# Varying a minibinder against a Symploca DUF433 protein

The target was a DUF433 domain-containing protein from an unclassified Symploca.

Target sequence: MSTTQVSIEHISIDPEIRFGKPCIQGTRIAVIDIVNCYLKMEESLEKIAKDYDLSLASVHAAMTYYYDHREELETRRAEGELFALEFAQDNPSLLQEKLRKFKSK

Starting binder sequence: MSEVEKEIEKLLKKLEKYESKENIERIRKIVKEASEARKYAIFVALQYAVKKKKDKQILKEVMAIILSGNKEDLALLVLKVLNN

Modelled complex:
């Protein structure tokens, strides 16, 4: 006699979507986006589901996935913030050039 | 209001048909407090959103990146847009 494990799939990883970050299956919405909205911006999960046209089940699955992988995802978030800081230091002229083009129009 | 902020406001007005008034106002607050580098990155991201405003998945992705404060993906989006 054995326990049957049940898998409930709502989260996928596709290297061509969001640079391989875990996303809600069939969308381009990353788990970390949902987490930020819920924990950082203090939005309800129901509002998040409505705002992004997602099922409530998938939004809860994103939070479940986050709690199951919390250390890894928070480490990647911190590494990504370092990348963003370095990007801003290395590429400010590209952003300013884009603005300059809009001013001339 | 700075010049980049004025350009951002023009883009936000174009997105009002496609995004909720609440979310547009939240972006205004983020922009007001953002560094100049982040304002320029948001400007590029919003230009892309306006270009792609009828593609619901792309629009929602851009809004999620901005509203959630995802700095890495904002930078990555900017790189994609400027290099294409």
């Amino acid at each position: 006699m054995s326990t049957t494990q049940v898998s409930i799939e709502h989260i996928s990883i596709d290297p061509e979507i969001r640079f391989g970050k875990p996303c809600i299956q069939g969308t381009r919405i990353a788990v970390i986006d949902i987490v930020n909205c819920y924990l950082k911006m203090e939005e309800s999960l129901e509002k998040i589901a409505k705002d992004y046209d997602l099922s409530l089940a998938s939004v809860h699955a994103a939070m479940t996935y986050y709690y199951d992988h919390r250390e890894e995802l928070e480490t990647r978030r911190a590494e990504g913030e370092l990348f963003a800081l370095e990007f801003a230091q290395d590429n400010p002229s590209l952003l300013q050039e884009k603005l300059r083009k809009f001013k001339s129009k | 209001m700075s010049e980049v902020e004025k350009e951002i406001e023009k883009l936000l007005k174009k997105l009002e048909k496609y995004e909720s008034k609440e979310n547009i106002e939240r972006i205004r607050k983020i922009v007001k407090e953002a560094s100049e580098a982040r304002k320029y990155a948001i400007f590029v991201a919003l230009q892309y959103a306006v270009k792609k405003k009828k593609d619901k998945q792309i629009l929602k992705e851009v809004m999620a990146i901005i509203l959630s404060g995802n700095k890495e993906d904002l930078a990555l989006l900017v790189l994609k847009v400027l290099n294409n």

Every structure and every verdict on binding here came from computation, not measurement.

## The target's C-terminal helix

With F43M in binder helix 3, the complex was predicted to form as readily as with the starting design, the first incumbent. F43 had rested against target K98, L99 and F102, whereas methionine found no lasting partner. Binder E3 and V4 also lost their contacts, while V44 reached target L99. The ring seemed dispensable, but the change was not kept.

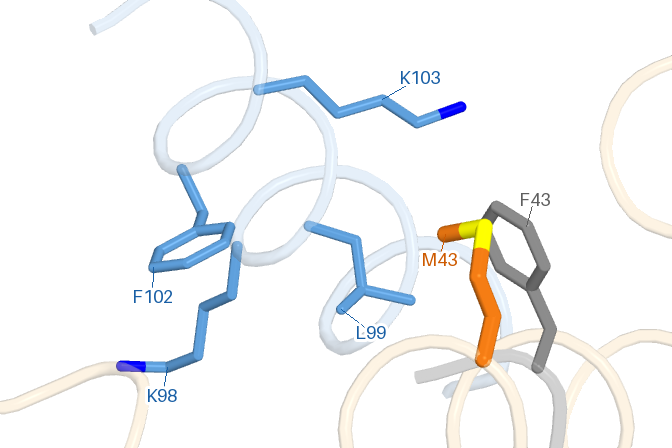
F43M beside target K98, L99, F102 and K103, with the old side chain gray, the new one orange and target residues blue. In every panel, a dashed line is a polar contact in that particular model; the text follows the consensus of the predictions, so the two can differ.

E7D, in helix 1, counted as a neutral change for predicted binding. Glutamate had lain against target L99, and the shorter aspartate instead formed a salt bridge with target K103. That may have offset packing lost by binder E3, Y40 and F43. The incumbent stayed.

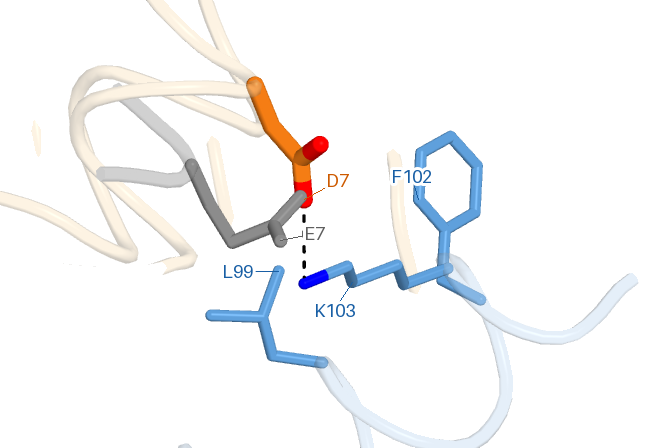
E7D near target L99, F102 and K103.

## The target's R18–K21 loop and its neighbors

The call for E61Q+L76I was that predicted binding fell sharply. In helix 4, E61 had formed salt bridges with target R18 and R28, and in helix 5, L76 had touched target F19 and F83. The variant could not be placed reliably and was discarded. Losing the charge between the arginines was a plausible cause, but the changes were not separated.

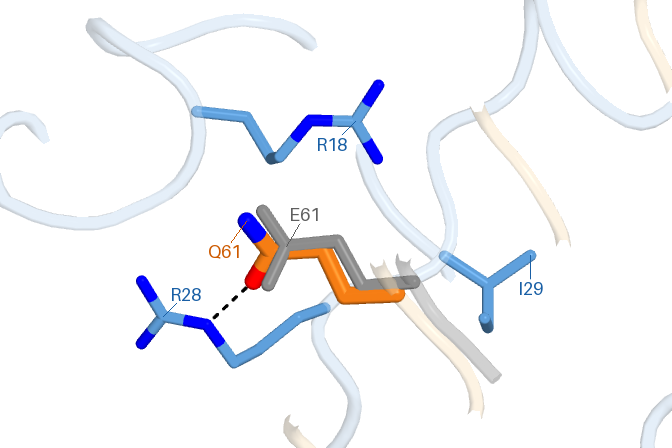
E61Q with target R18, R28 and I29.

With L76K, modelled binding came out far stronger than for the incumbent. Lysine kept leucine's contacts with target F19 and F83, despite bringing a positive charge near target K21. Its hydrocarbon stem can cover aromatic rings while its tip stays in water, although the contacts did not explain so large a gain. This variant became the incumbent.

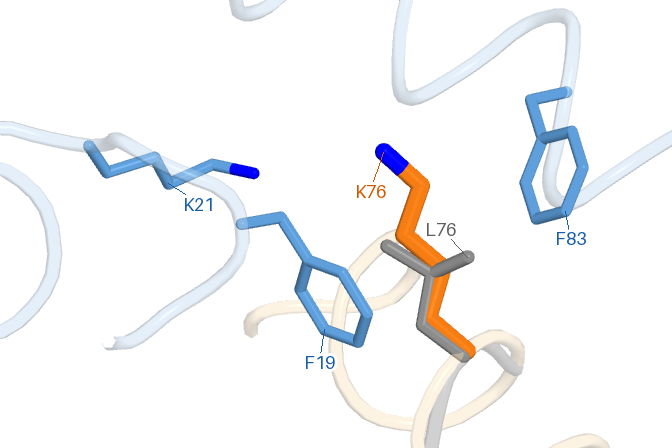
L76K with target F19, K21 and F83.

## The target's surface from E43 to D53

After E22D in helix 2, the complex was expected to form as readily as before. Glutamate had leaned on target K47, and aspartate made a salt bridge with it. Either acid apparently suited this spot, and E22 stayed.

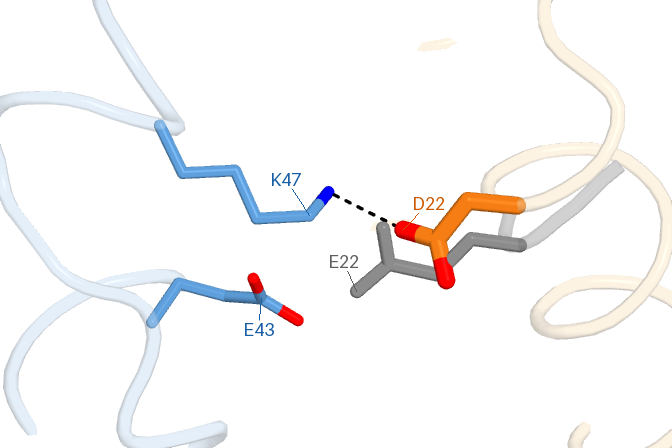
E22D near target E43 and K47.

F43Y+K60M amounted to a predicted downgrade and was dropped. Tyrosine at 43 kept target L99 but lost F102. In helix 4, methionine at 60 retained lysine's contact with target Y52 and also touched D53, but offered that acid no opposite charge. Either change could have been responsible.

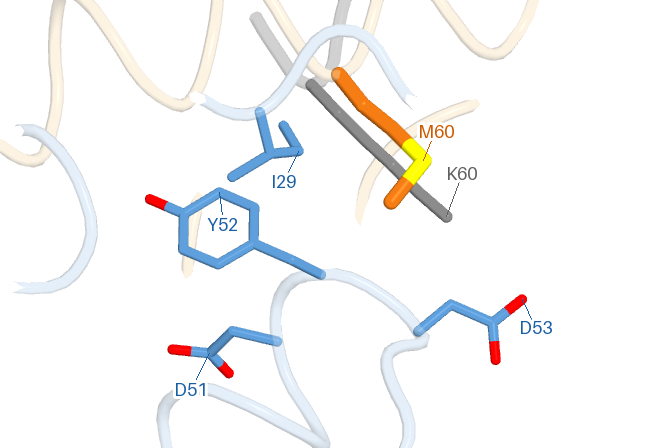
K60M with target I29, D51, Y52 and D53.

For N23I, computed binding was up. This helix 2 asparagine had hydrogen-bonded to target K47 and D51, while isoleucine simply nestled against D51. Binder K56 gained a salt bridge with target D53, and binder L67 reached target Y52. Exposed hydrogen bonds compete with water, so closer seating may have been worth more. The change was carried forward.

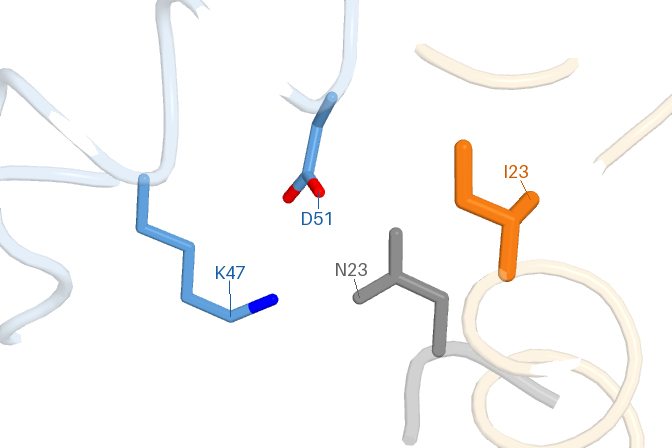
N23I beside target K47 and D51.

With R26K, also in helix 2, predicted binding came out weaker than for the incumbent. Both side chains formed salt bridges with target E43 and D51 and sat near K47, although the variant lost a bridge between binder K60 and target D53. Arginine's broad charged head may have spanned the acids better. R26 stayed.

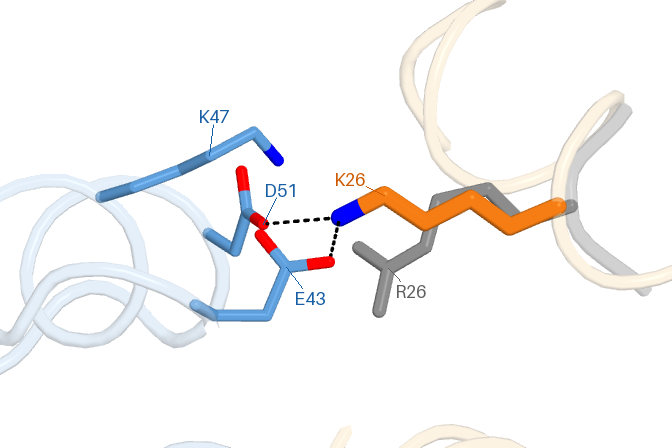
R26K among target E43, K47 and D51.

## Around target R18, K21 and F87

Given E61R+L82T, the complex was predicted to form far less readily. No dependable binding arrangement emerged, and the pair was rejected. Arginine replaced the acid that had paired with target R18 and R28, presumably turning attraction into repulsion. However, threonine also replaced a helix 5 leucine that had touched target K98, so the blame could not be assigned.

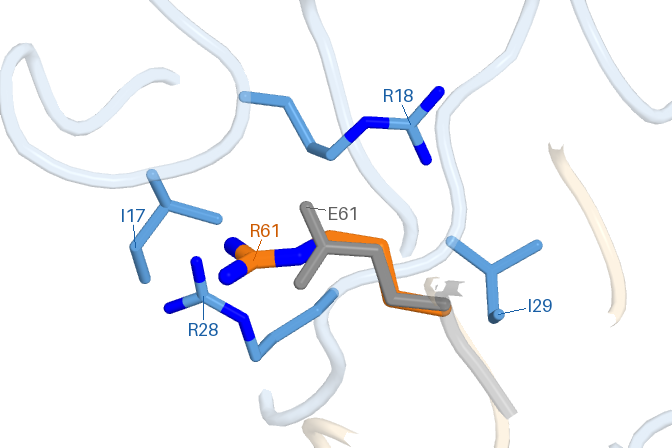
E61R near target R18 and R28, with the variant laid onto the earlier design's pose.

E72Q, in helix 5, was a large downgrade to modelled binding. Glutamine still lay against target G80, but the salt bridge to target K21 became a hydrogen bond, and the link from binder K60 to target D53 disappeared. Since the two side chains have nearly the same shape, the missing charge was the likely cause. E72 was retained.

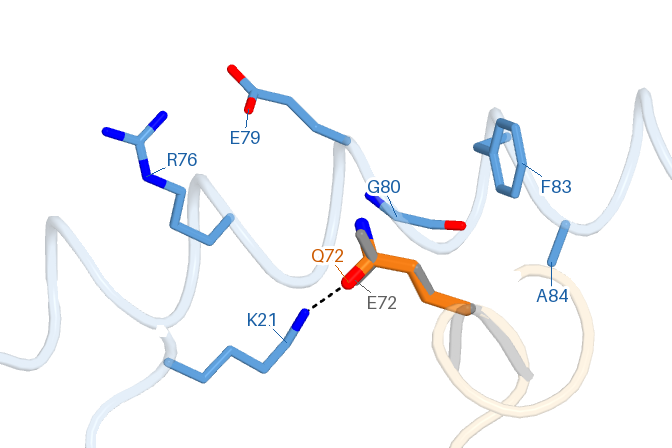
E72Q with target K21, G80 and F83.

The verdict on A41Q, in helix 3, was that predicted binding rose. Alanine had only grazed target L95, whereas glutamine reached the ring of target F87. Binder D73 also gained contact with target F19, while K60 lost its bridge to target D53. The longer side chain probably filled unused space, and this variant took over as the incumbent.

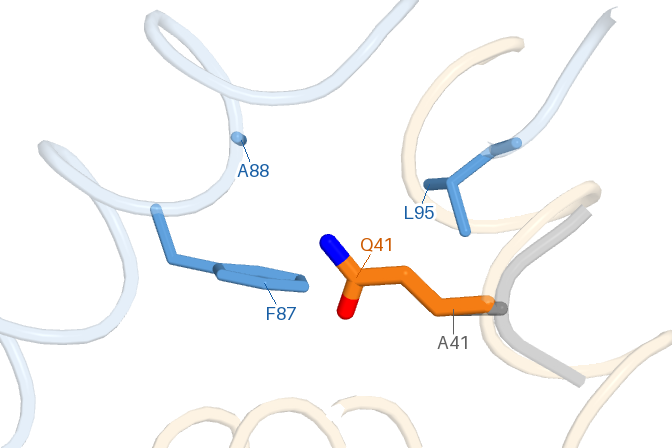
A41Q near target F87, A88 and L95.

## Around target K47, D51 and Y52

With E22R, expected binding came out about equal to the incumbent's. Glutamate had paired with target K47 while sitting near the like charge of D51. Arginine reversed this, pairing with target E43 and D51 while lying against K47. On such a mixed surface, either charge apparently met both attraction and repulsion. The change was not adopted.

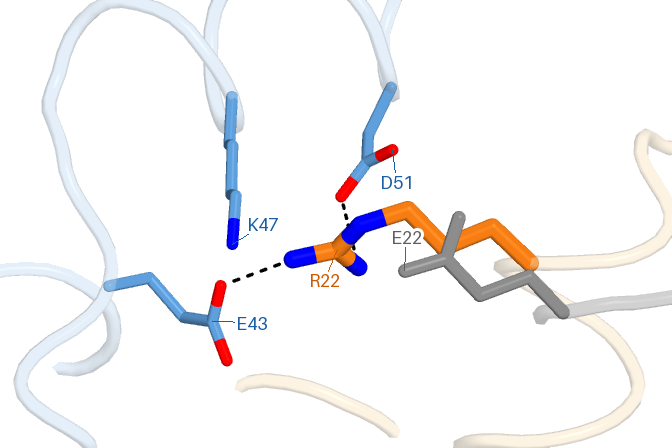
E22R among target E43, K47 and D51.

With R26Q, the complex was computed to form less readily. Arginine's salt bridges to target E43 and D51 gave way to hydrogen bonds with E43 and K47, and binder D73 slipped off target F19. Together with R26K, this suggested that both the charge and the shape of arginine mattered, and it stayed.

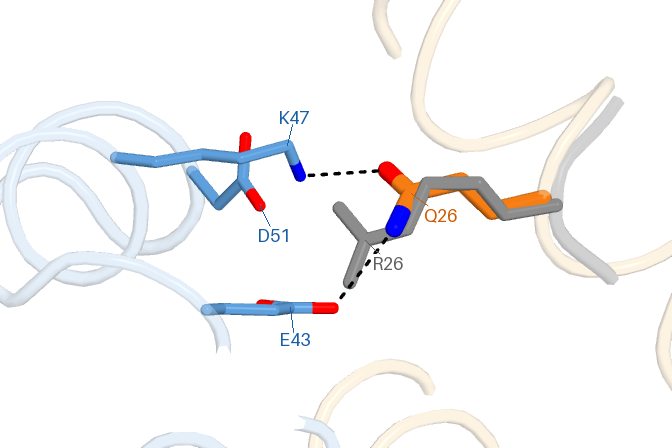
R26Q beside target E43, K47 and D51.

K60F represented a severe downgrade to predicted binding and was discarded. Lysine had touched target Y52 and hydrogen-bonded to the backbone of target D51. Phenylalanine contacted target I29 and Y52 but could not make that bond, and binder Q57 shifted its own hydrogen bond from the target backbone at G26 to R28. The site seemed to need a slender side chain with a polar tip.

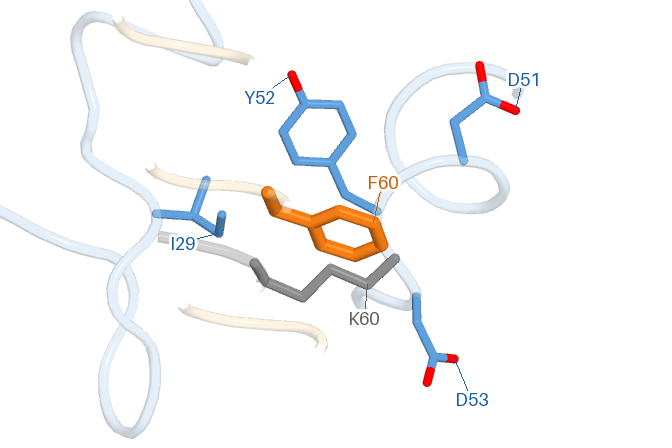
K60F with target I29, D51, Y52 and D53.

## Binder helices 1, 2 and 5

The call for E22D+K71V was that modelled binding went up. Aspartate at 22 kept the salt bridge with target K47 and remained near D51. In helix 5, K71 had merely brushed target A84, while valine settled against target E81 and A84. E22D had been neutral in an earlier design, which hinted at the new packing, but K71V was never tried alone. Both changes entered the incumbent.

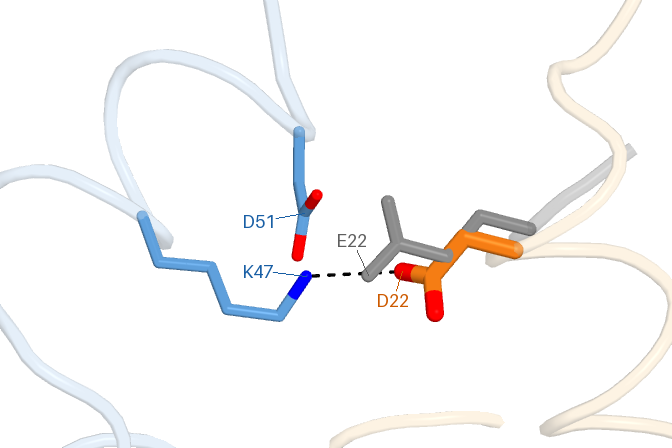
E22D beside target K47 and D51.

With E7I, predicted binding came out level with the incumbent's. Isoleucine touched target L99, F102 and K103, just as glutamate did in that design. As with E7D, the identity of this side chain seemed to matter little, and E7 remained.

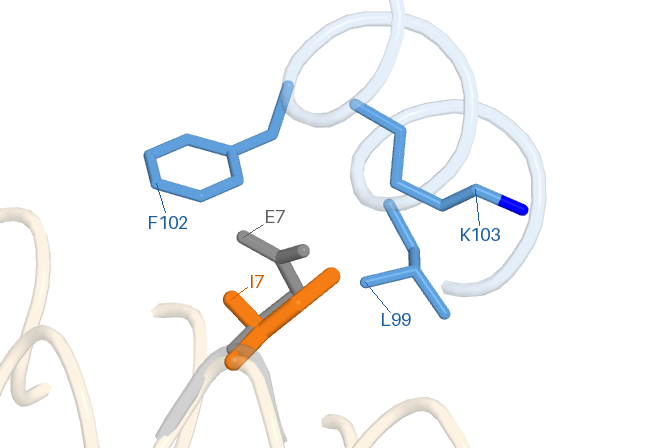
E7I with target L99, F102 and K103.

After D73S in helix 5, the complex was expected to form less readily. Aspartate had made salt bridges with target R18 and K21 and fitted against F19 and K21. Serine managed only a hydrogen bond to R18, probably being too short and lacking the charge this basic loop favored. D73 was kept.

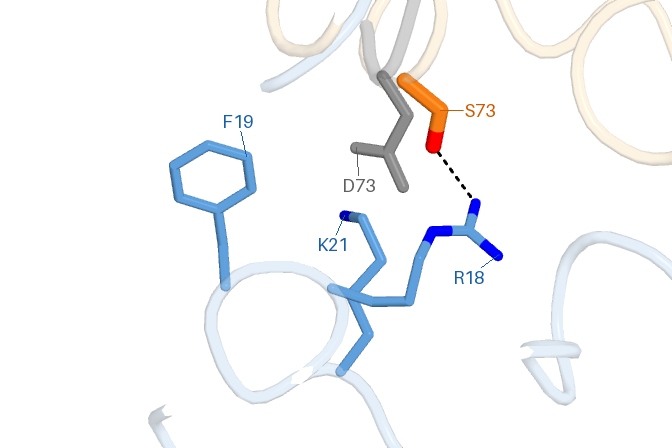
D73S near target R18, F19 and K21.

## What the target favored

The best design carried E22D+N23I+A41Q+K71V+K76 in place of the starting residues E22, N23, A41, K71 and L76. It was predicted to bind far better than the start, with a confidently modelled interface.

Final binder sequence: MSEVEKEIEKLLKKLEKYESKDIIERIRKIVKEASEARKYQIFVALQYAVKKKKDKQILKEVMAIILSGNVEDLAKLVLKVLNN

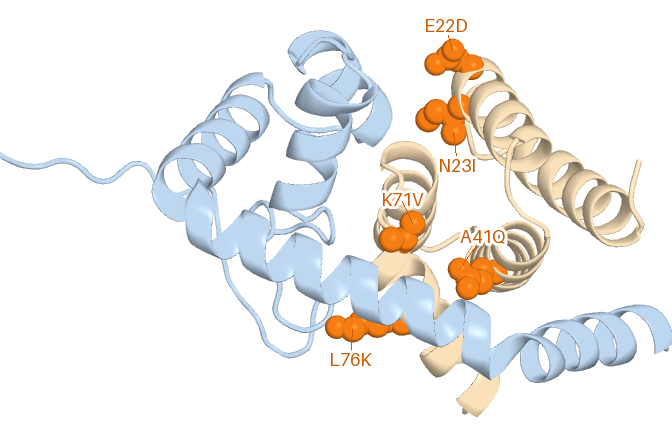
The final complex, with the target pale blue, the binder pale orange and side chains that differ from the start as orange spheres.

The predictions favored acids facing the target's basic R18, K21 and R28: binder E72, D73 and probably E61, which was changed only in pairs. Toward the target's E43 to D53 surface, they favored arginine at binder position 26 and lysine at 60.

Around these charges, they rewarded side chains that lay against the target, whether or not these were hydrophobic: binder K76 on target F19 and F83, Q41 on F87, I23 on D51 and possibly V71 on E81 and A84. Binder position 22 accepted either charge, 7 tolerated aspartate or isoleucine, and 43 tolerated methionine.

The changes to avoid, by these predictions, were removing the charge at 72 or 73, replacing R26 even with lysine, putting an aromatic ring at 60 and, less certainly, neutralizing or reversing the charge at 61.